The target was human glutathione S-transferase theta-2.

Target sequence: GLELFLDLVSQPSRAVYIFAKKNGIPLELRTVDLVKGQHKSKEFLQINSLGKLPTLKDGDFILTESSAILIYLSCKYQTPDHWYPSDLQARARVHEYLGWHADCIRGTFGIPLWVQVLGPLIGVQVPKEKVERNRTAMDQALQWLEDKFLGDRPFLAGQQVTLADLMALEELMQPVALGYELFEGRPRLAAWRGRVEAFLGAELCQEAHSIILSILEQAAKKTLPTPSPEAYQAMLLRIARIP

Starting minibinder: VEELKRQFQELFNKKFWSPDSPFSDGSGDLDSDLALRLISLAFIAYYSARALAEDPGSPAAEAKVKEAIAAIRAQ

Predicted structure:
Amino acid sequence: GLELFLDLVSQPSRAVYIFAKKNGIPLELRTVDLVKGQHKSKEFLQINSLGKLPTLKDGDFILTESSAILIYLSCKYQTPDHWYPSDLQARARVHEYLGWHADCIRGTFGIPLWVQVLGPLIGVQVPKEKVERNRTAMDQALQWLEDKFLGDRPFLAGQQVTLADLMALEELMQPVALGYELFEGRPRLAAWRGRVEAFLGAELCQEAHSIILSILEQAAKKTLPTPSPEAYQAMLLRIARIP
Amino acid sequence: VEELKRQFQELFNKKFWSPDSPFSDGSGDLDSDLALRLISLAFIAYYSARALAEDPGSPAAEAKVKEAIAAIRAQ
């Protein structure tokens, strides 16, 4: 059967999860705990040598990268065309966003989790200048998101929700869950968020977001799992790369 | 145990984020002998402090945290 290895703390994991649930795609879910370091375990590295989530397994076919997984599933299960339009120019707009997302969103909006939760968990405090640089980068990316990609349109790639909107929503939820006011002063983007969530449905969004929404409370109560030695080392190497 | 942990973390963060650190801008040699020693010291301190929190009377765990503090000061 079709297996998805995931952790809902992970933004791209949530995107694939929501897509599959929204479209009735039958997935066998395999939880891989990022904080415990299970993604670096011997068992998981035999499936995905890069040790990254989400990972899709379709029989002998192993696929990584959430954008690729979403496109694969949209085509395999022939989901409604709006997700990944067959029209050449509409599809190109989705890919325009996905390329920009990889450059400007993916590596930027995940940093608040390191600042607020994962750094303190491993005893590392991200310096204030890096935190401020990250806030500036997020502000600049949000400006482009609102002005260029959304503009006067209801969704990021056009008139209907696409994979672009789903990927964007889940990335933005990371800092939102950590108390960042991303939508203050950005009424068009706030309205966009409401439209995407209304399309997905409140129950599905709540289900998919519940873990990340509770993560600050778990950190404060010191109930987060203890990282394995392999996870601890990987986390040190990763936090060091924050620009 | 929390005070010993805090002392190591303060010293480690100073070294970890220092401009001279192999970690300072992500472009340094993370496979260098210094980077490997710093990672190893962080390991020892983290797990020894955890063991001490679980058994506050453990002289072996306390000694290892104190050794890590002394070693990081020497770096």

Nothing was measured: all structures and effects on binding were predicted by a model.

## Variant 1

The binder's mutations were N to Y at position 13, I to S at 39 and R to H at 50. In helix 1, N13 had hydrogen-bonded to the target backbone at G123 and Q125. In helix 2, I39 had touched target Q233, and R50 target T226.

Following these mutations, the predicted complex was less stable, and the start remained the running best. The binder shifted: Y13 met target P127, S39 hydrogen-bonded to target Q233, and H50 had no lasting partner. The new contacts probably did not repay the lost backbone bonds.

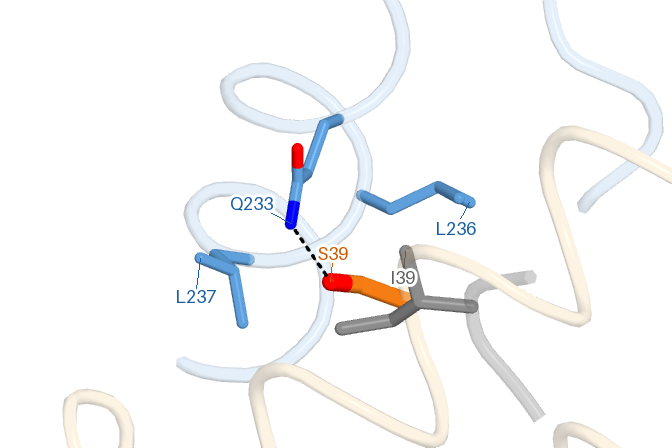
I to S at position 39, with the old side chain gray, the new one orange and target Q233, L236 and L237 blue. Here and below, any dashes link polar atoms that lie close in one sampled model; the description keeps to bonds found in a majority of the models.

## Variant 2

This variant changed G to F at position 26, Y to V at 46 and Y to W at 47. Loop residue G26 had no steady contact. Y46 had rested against target T226, P227 and Y232, while Y47 bonded to the P227 backbone.

With these in place, predicted binding fell sharply. No reliable pose emerged, but valine plausibly could not cover the surface that the Y46 ring had.

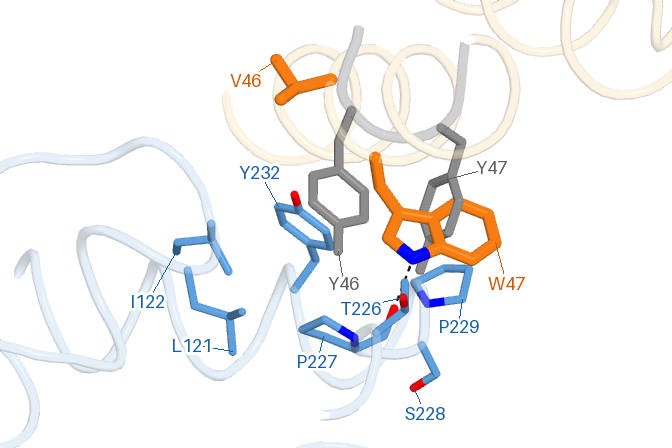
Y to V at position 46 and Y to W at 47, near target T226, P227 and Y232.

## Variant 3

Changing N to Q at position 13, Y to M at 46 and Y to L at 47 replaced the backbone-bonding asparagine and both tyrosines beside target P227.

This binder was predicted to engage less tightly than the running best. In a shifted pose, Q13 touched target P127, M46 kept only target Y232, and L47 lost contact. None retained the old hydrogen bonds, a likely cost.

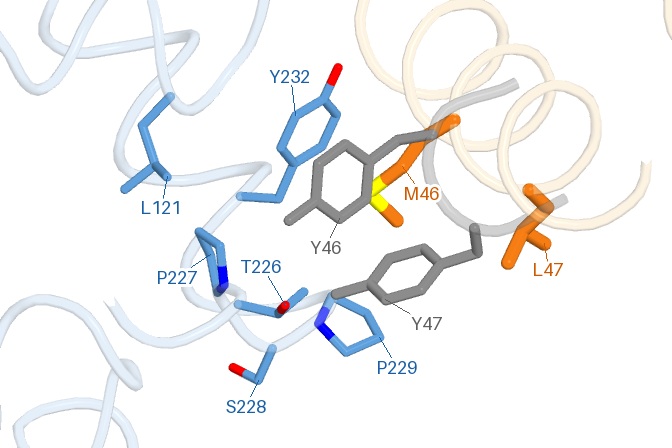
Y to M at position 46 and Y to L at 47, near target P227 and Y232.

## Variant 4

Next came Q to E at position 7, W to F at 17 and F to G at 43. Q7 had no steady partner. W17 had touched target V124 through P127, K130 and A240, bonding to the Q125 backbone, and F43 had met target P229 and Y232.

Relative to the running best, the modelled interaction was much weaker, with no dependable pose. Phenylalanine lacks tryptophan's breadth and hydrogen-bond donor, which may have mattered.

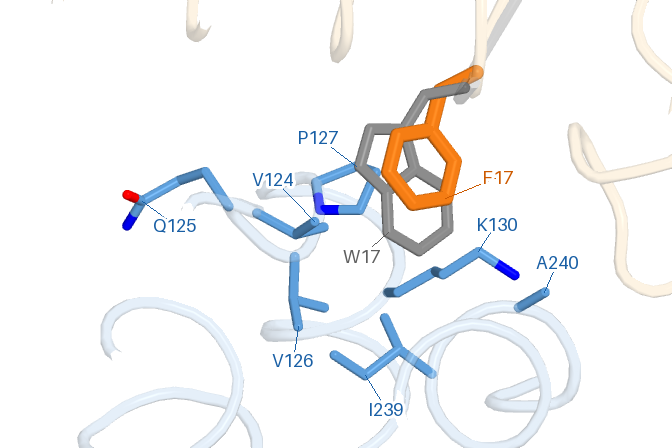
W to F at position 17, near target Q125, P127, K130 and A240.

## Variant 5

N to D at position 13 accompanied F to G at 43. N13 had bonded to target G123 and Q125, and F43 had lain against target P229 and Y232.

After these changes, the computed complex was far less stable and its pose uncertain. Aspartate cannot donate hydrogen bonds as asparagine does, and its charge may sit poorly beside backbone carbonyls.

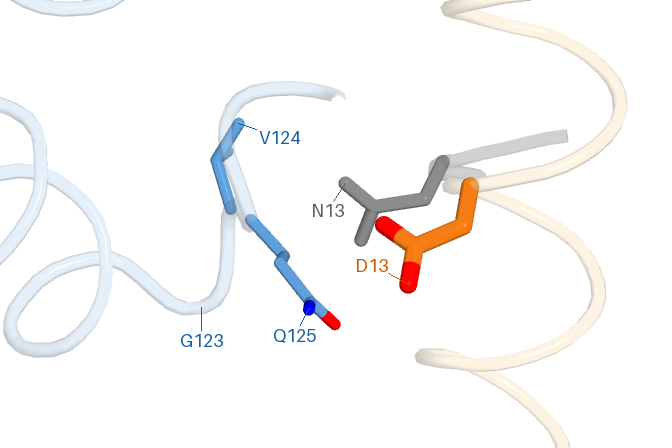
N to D at position 13, near target G123, V124 and Q125.

## Variant 6

The mutations were Y to F at position 46 and R to N at 50. Both old residues had touched target T226, with Y46 also reaching P227 and Y232.

With this pair, predicted binding fell. The binder could not be placed confidently, so contacts could not show whether losing the hydroxyl or the arginine mattered.

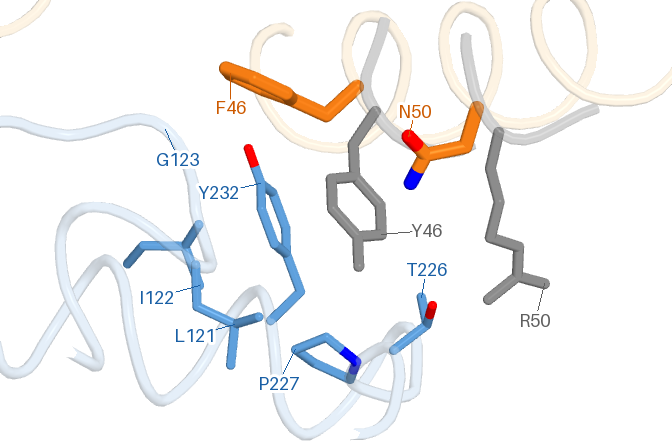
Y to F at position 46 and R to N at 50, near target T226, P227 and Y232.

## Variant 7

Helix 2 changed from A to F at position 42, F to G at 43 and R to N at 50. On the target, A42 had touched Y232, F43 both P229 and Y232, and R50 T226.

The resulting binder was predicted to engage more tightly and became the running best. F42 lay against target Y232 and L236, its backbone bonding to Y232, while G43 and N50 made only glancing contact. Binder Y46 gained a hydrogen bond to the target's L121 backbone. Moving the ring by one position may have seated the helix better. The changes at 43 and 50 had appeared in losing variants, so those losses were a poor guide to individual mutations.

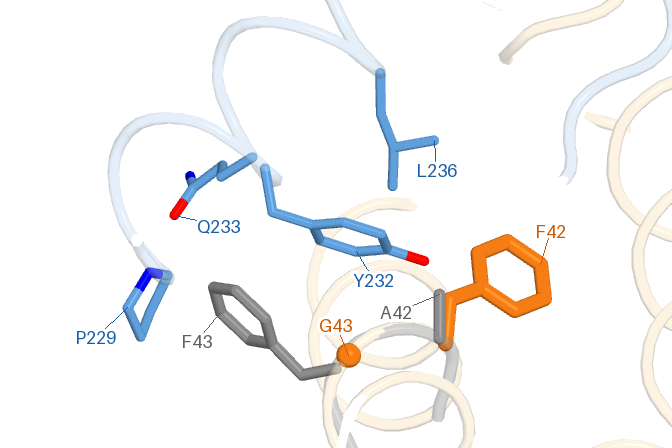
A to F at position 42 and F to G at 43, near target P229, Y232 and L236.

## Variant 8

This variant combined R to K at position 6, G to D at 28 and I to M at 39. Only I39 had touched the target, at Q233.

Following these mutations, the predicted complex was about equally stable, and they were not kept. M39 reached target L236 and L237, while K6 and D28 stayed clear. Binder Q9 gained a bond to the target backbone as N13 lost its own, so gains and losses may have cancelled.

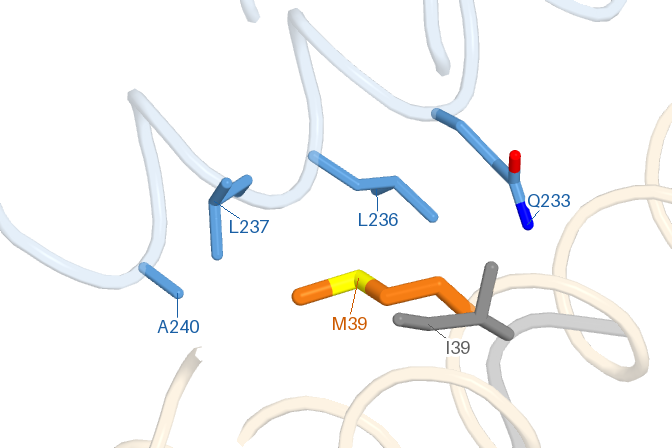
I to M at position 39, near target Q233, L236 and L237.

## Variant 9

The changes were W to G at position 17, D to W at 25 and G to I at 43. W17 had spanned target V124, V126, P127, K130 and I239. D25 had only grazed target A240, and G43 target Y232.

Against the running best, the predicted interaction was far weaker, and no trustworthy pose remained. Removing the broad tryptophan ring was the likeliest cause, though it was not tested alone.

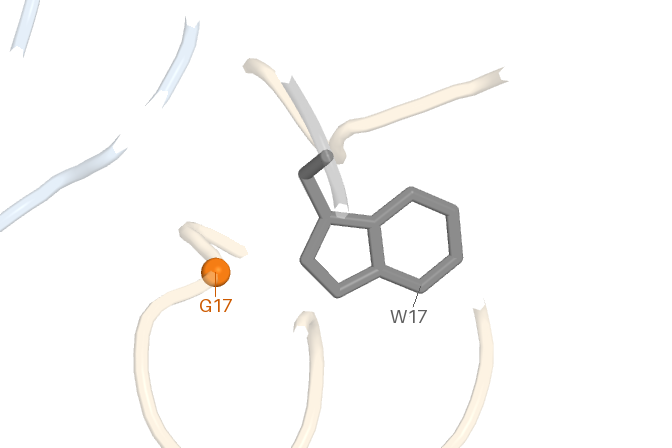
W to G at position 17, with the old binder laid onto the new pose and no target residue close enough to draw.

## Variant 10

F to M at position 16 joined Y to Q at 46 and Y to F at 47. F16 had touched target V124, L236, I239 and A240. Both tyrosines had bonded to the target backbone, Y46 at L121 and Y47 at P227 and S228.

With these in place, computed binding dropped. M16 lost target I239, Q46 bonded to target I122 instead, and F47 kept only target P229. Reduced nonpolar contact and the missing hydroxyl at 47 could both have contributed.

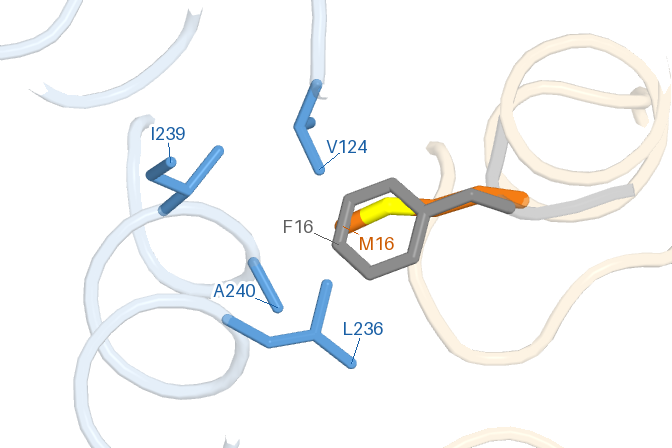
F to M at position 16, near target V124, L236, I239 and A240.

## Variant 11

Here the mutations were W to Q at position 17, D to V at 25 and L to I at 30. W17 had bridged the target's P127 loop and I239, D25 had brushed target A240, and L30 had touched target L237.

This binder was expected to hold far less tightly than the running best. The pose moved, and Q17 kept only target P127 and K130, hydrogen-bonding to the latter. V25 skimmed target R241, while I30 met L237 and R241. A polar bond apparently could not replace the ring's broad packing.

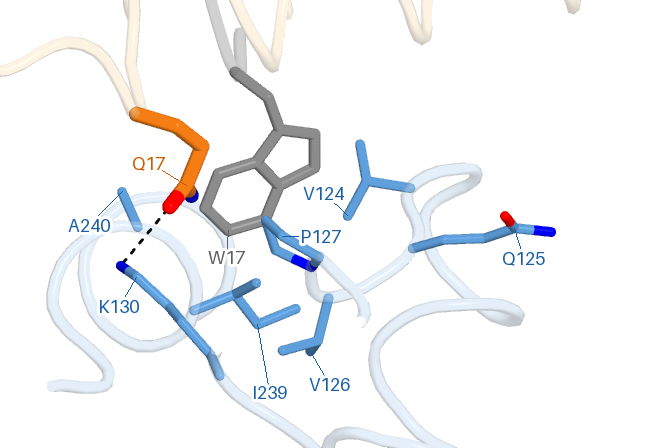
W to Q at position 17, near target V126, P127, K130 and I239.

## Variant 12

This variant changed F to I at position 8, L to D at 30 and L to E at 36. Only L30 had a steady target partner, L237.

Relative to the running best, the predicted interaction was much stronger, and all three mutations were carried forward. None of the new side chains held a steady contact. The binder shifted, with Q9 bonding to the target's Q125 backbone and F12 moving from target G123 and V124 to A240. The contacts did not explain the size of the gain or which mutation caused it.

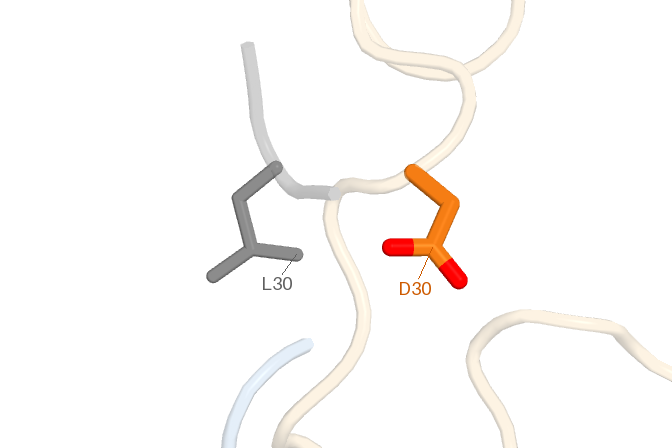
L to D at position 30, with the old binder laid onto the new pose and no target residue close enough to draw.

## Variant 13

Next were F to W at position 12, G to W at 43 and Y to R at 46. F12 had touched target L236 and A240, G43 had grazed target Y232 and L236, and Y46 had spanned target G123, V124, Y232 and L236.

Following these mutations, the modelled complex was far less stable. Both tryptophans made wider contact, and R46 bonded to the target backbone at I122 and G123. However, binder Y47 lost target P229 and Y232, and N50 lost its bond to target I122. Added bulk, or a charge beside nonpolar residues, may have unsettled helix 2.

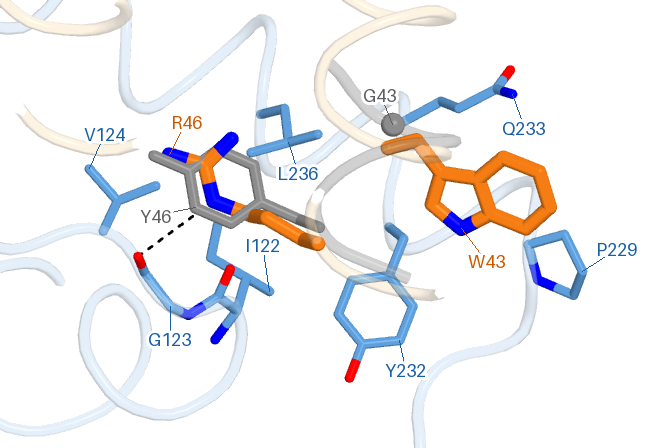
G to W at position 43 and Y to R at 46, near target I122, G123, Y232 and L236.

## Variant 14

D to L at position 30 was paired with A to R at 51. Neither old residue had steadily touched the target.

With both in place, predicted binding rose, making this the running best. L30 settled against target L237, A240 and R241, R51 lightly brushed target T226 and Y232, and binder F12 gained target I239. Leucine's nonpolar packing was a plausible reason, though R51 could have contributed.

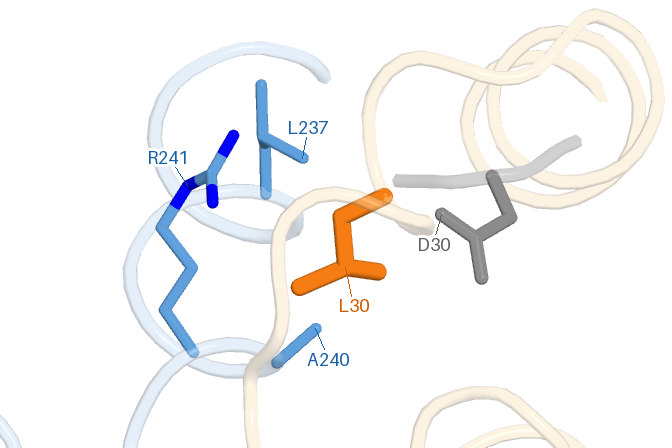
D to L at position 30, near target L237, A240 and R241, with the old binder laid onto the new pose.

## Variant 15

The mutations were Q to W at position 9 and S to E at 24. Q9 had bonded to the target's Q125 backbone, and S24 had scarcely reached target K130.

The binder bearing them was predicted to engage less tightly than the running best. W9 kept the bond and added target V124, while E24 had no steady partner and binder F12 lost target I239. These contacts did not clearly explain the decline.

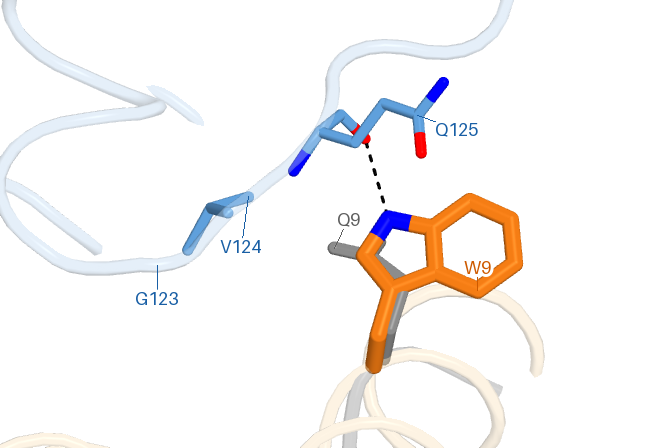
Q to W at position 9, near target G123, V124 and Q125.

## Variant 16

The binder's loop changed from L to E at position 30 and D to Y at 31. L30 had covered target L237, A240 and R241, and D31 had formed a salt bridge with R241.

Compared with the running best, the computed interaction was weaker. E30 took over the salt bridge but lost target L237 and A240, and Y31 made no lasting contact. The relocated charge pair probably left the lost packing uncompensated.

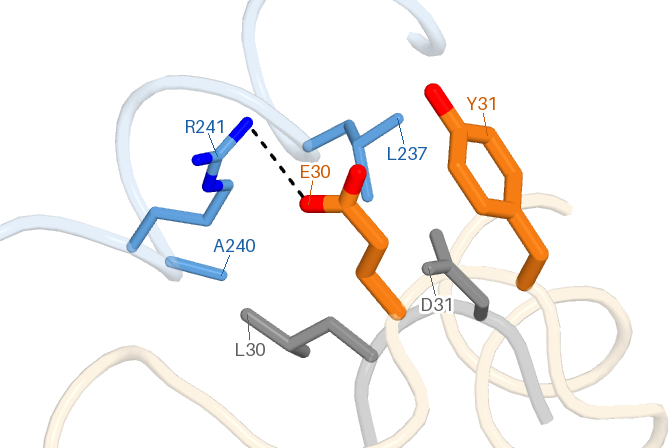
L to E at position 30 and D to Y at 31, near target L237, A240 and R241.

## Variant 17

This variant carried I to V at position 39, S to T at 40 and Y to W at 47. I39 had touched target Q233, L236 and L237, S40 had grazed Q233, and Y47 had rested on target P229 and Y232.

After these changes, the predicted complex was about as stable, so the running best stood. V39 kept both target leucines, T40 hydrogen-bonded to target Q233, and W47 added target S228 to the tyrosine's partners. Similar side chains seemed to do similar work.

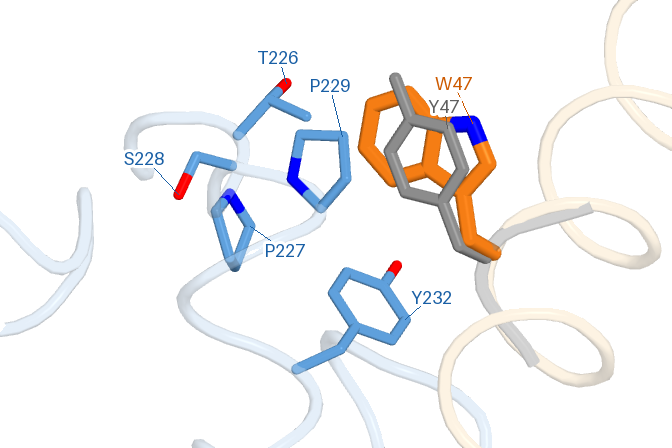
Y to W at position 47, near target S228, P229 and Y232.

## Variant 18

L to D at position 30 came with D to Y at 31 and S to Y at 40. L30 had touched target L237, A240 and R241, D31 had paired with R241, and S40 had skimmed target Q233.

With these in place, predicted binding stayed roughly level, and none was kept. D30 formed the salt bridge with target R241 and touched L237, while the tyrosines added little contact. Retaining L237 might explain why this fared better than variant 16, although position 40 also differed.

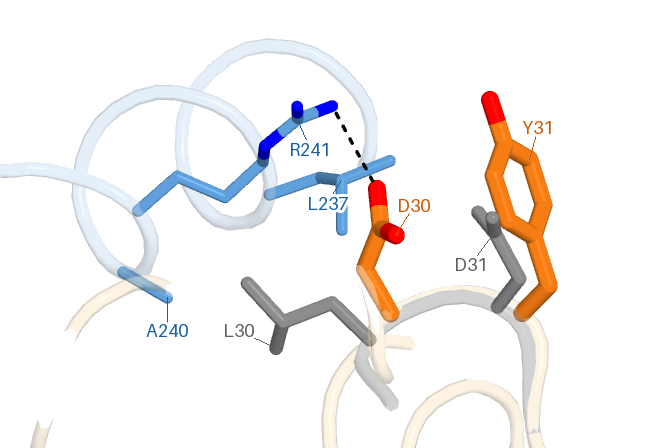
L to D at position 30 and D to Y at 31, near target L237, A240 and R241.

## What the predictions favored

Variant 14 was the overall best, predicted to bind far better than the start. It carried F to I at position 8, L to E at 36, A to F at 42, F to G at 43, R to N at 50 and A to R at 51.

Final sequence: VEELKRQIQELFNKKFWSPDSPFSDGSGDLDSDLAERLISLFGIAYYSANRLAEDPGSPAAEAKVKEAIAAIRAQ

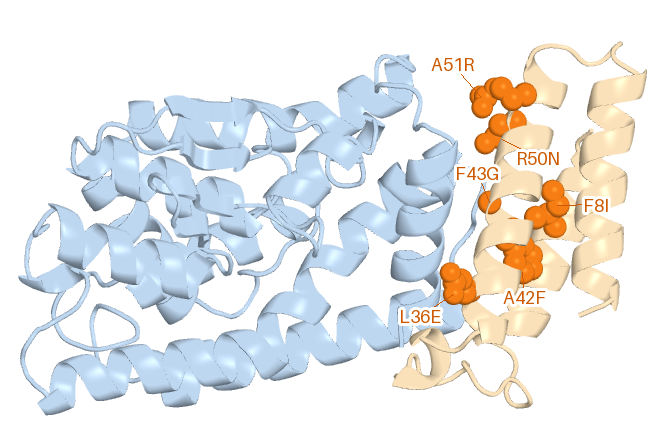
The final complex, with the target pale blue, the binder pale orange and side chains that differ from the start as orange spheres.

The predictions favored aromatic binder residues against the target's helix from P229 to R241 and its loop from G123 to P127. W17 and Y46 each bridged these regions, and every variant replacing either lost ground, though always alongside other mutations. Binder F12 and F16 added nonpolar contact around target A240. Position 39 suited an aliphatic side chain against target L236 and L237, and position 47 suited tyrosine or tryptophan against target P229 and Y232. Phenylalanine at 42 was favored together with glycine at 43 and asparagine at 50, although F42 was not among the final contacts.

Around this core, the favored design placed L30 against target L237 and an acidic loop residue, D31, beside target R241. Binder Q9 and N50 supplied hydrogen bonds to the target backbone at Q125 and I122. The predictions argued against shrinking W17, replacing Y46, or adding bulky rings merely to gain contacts.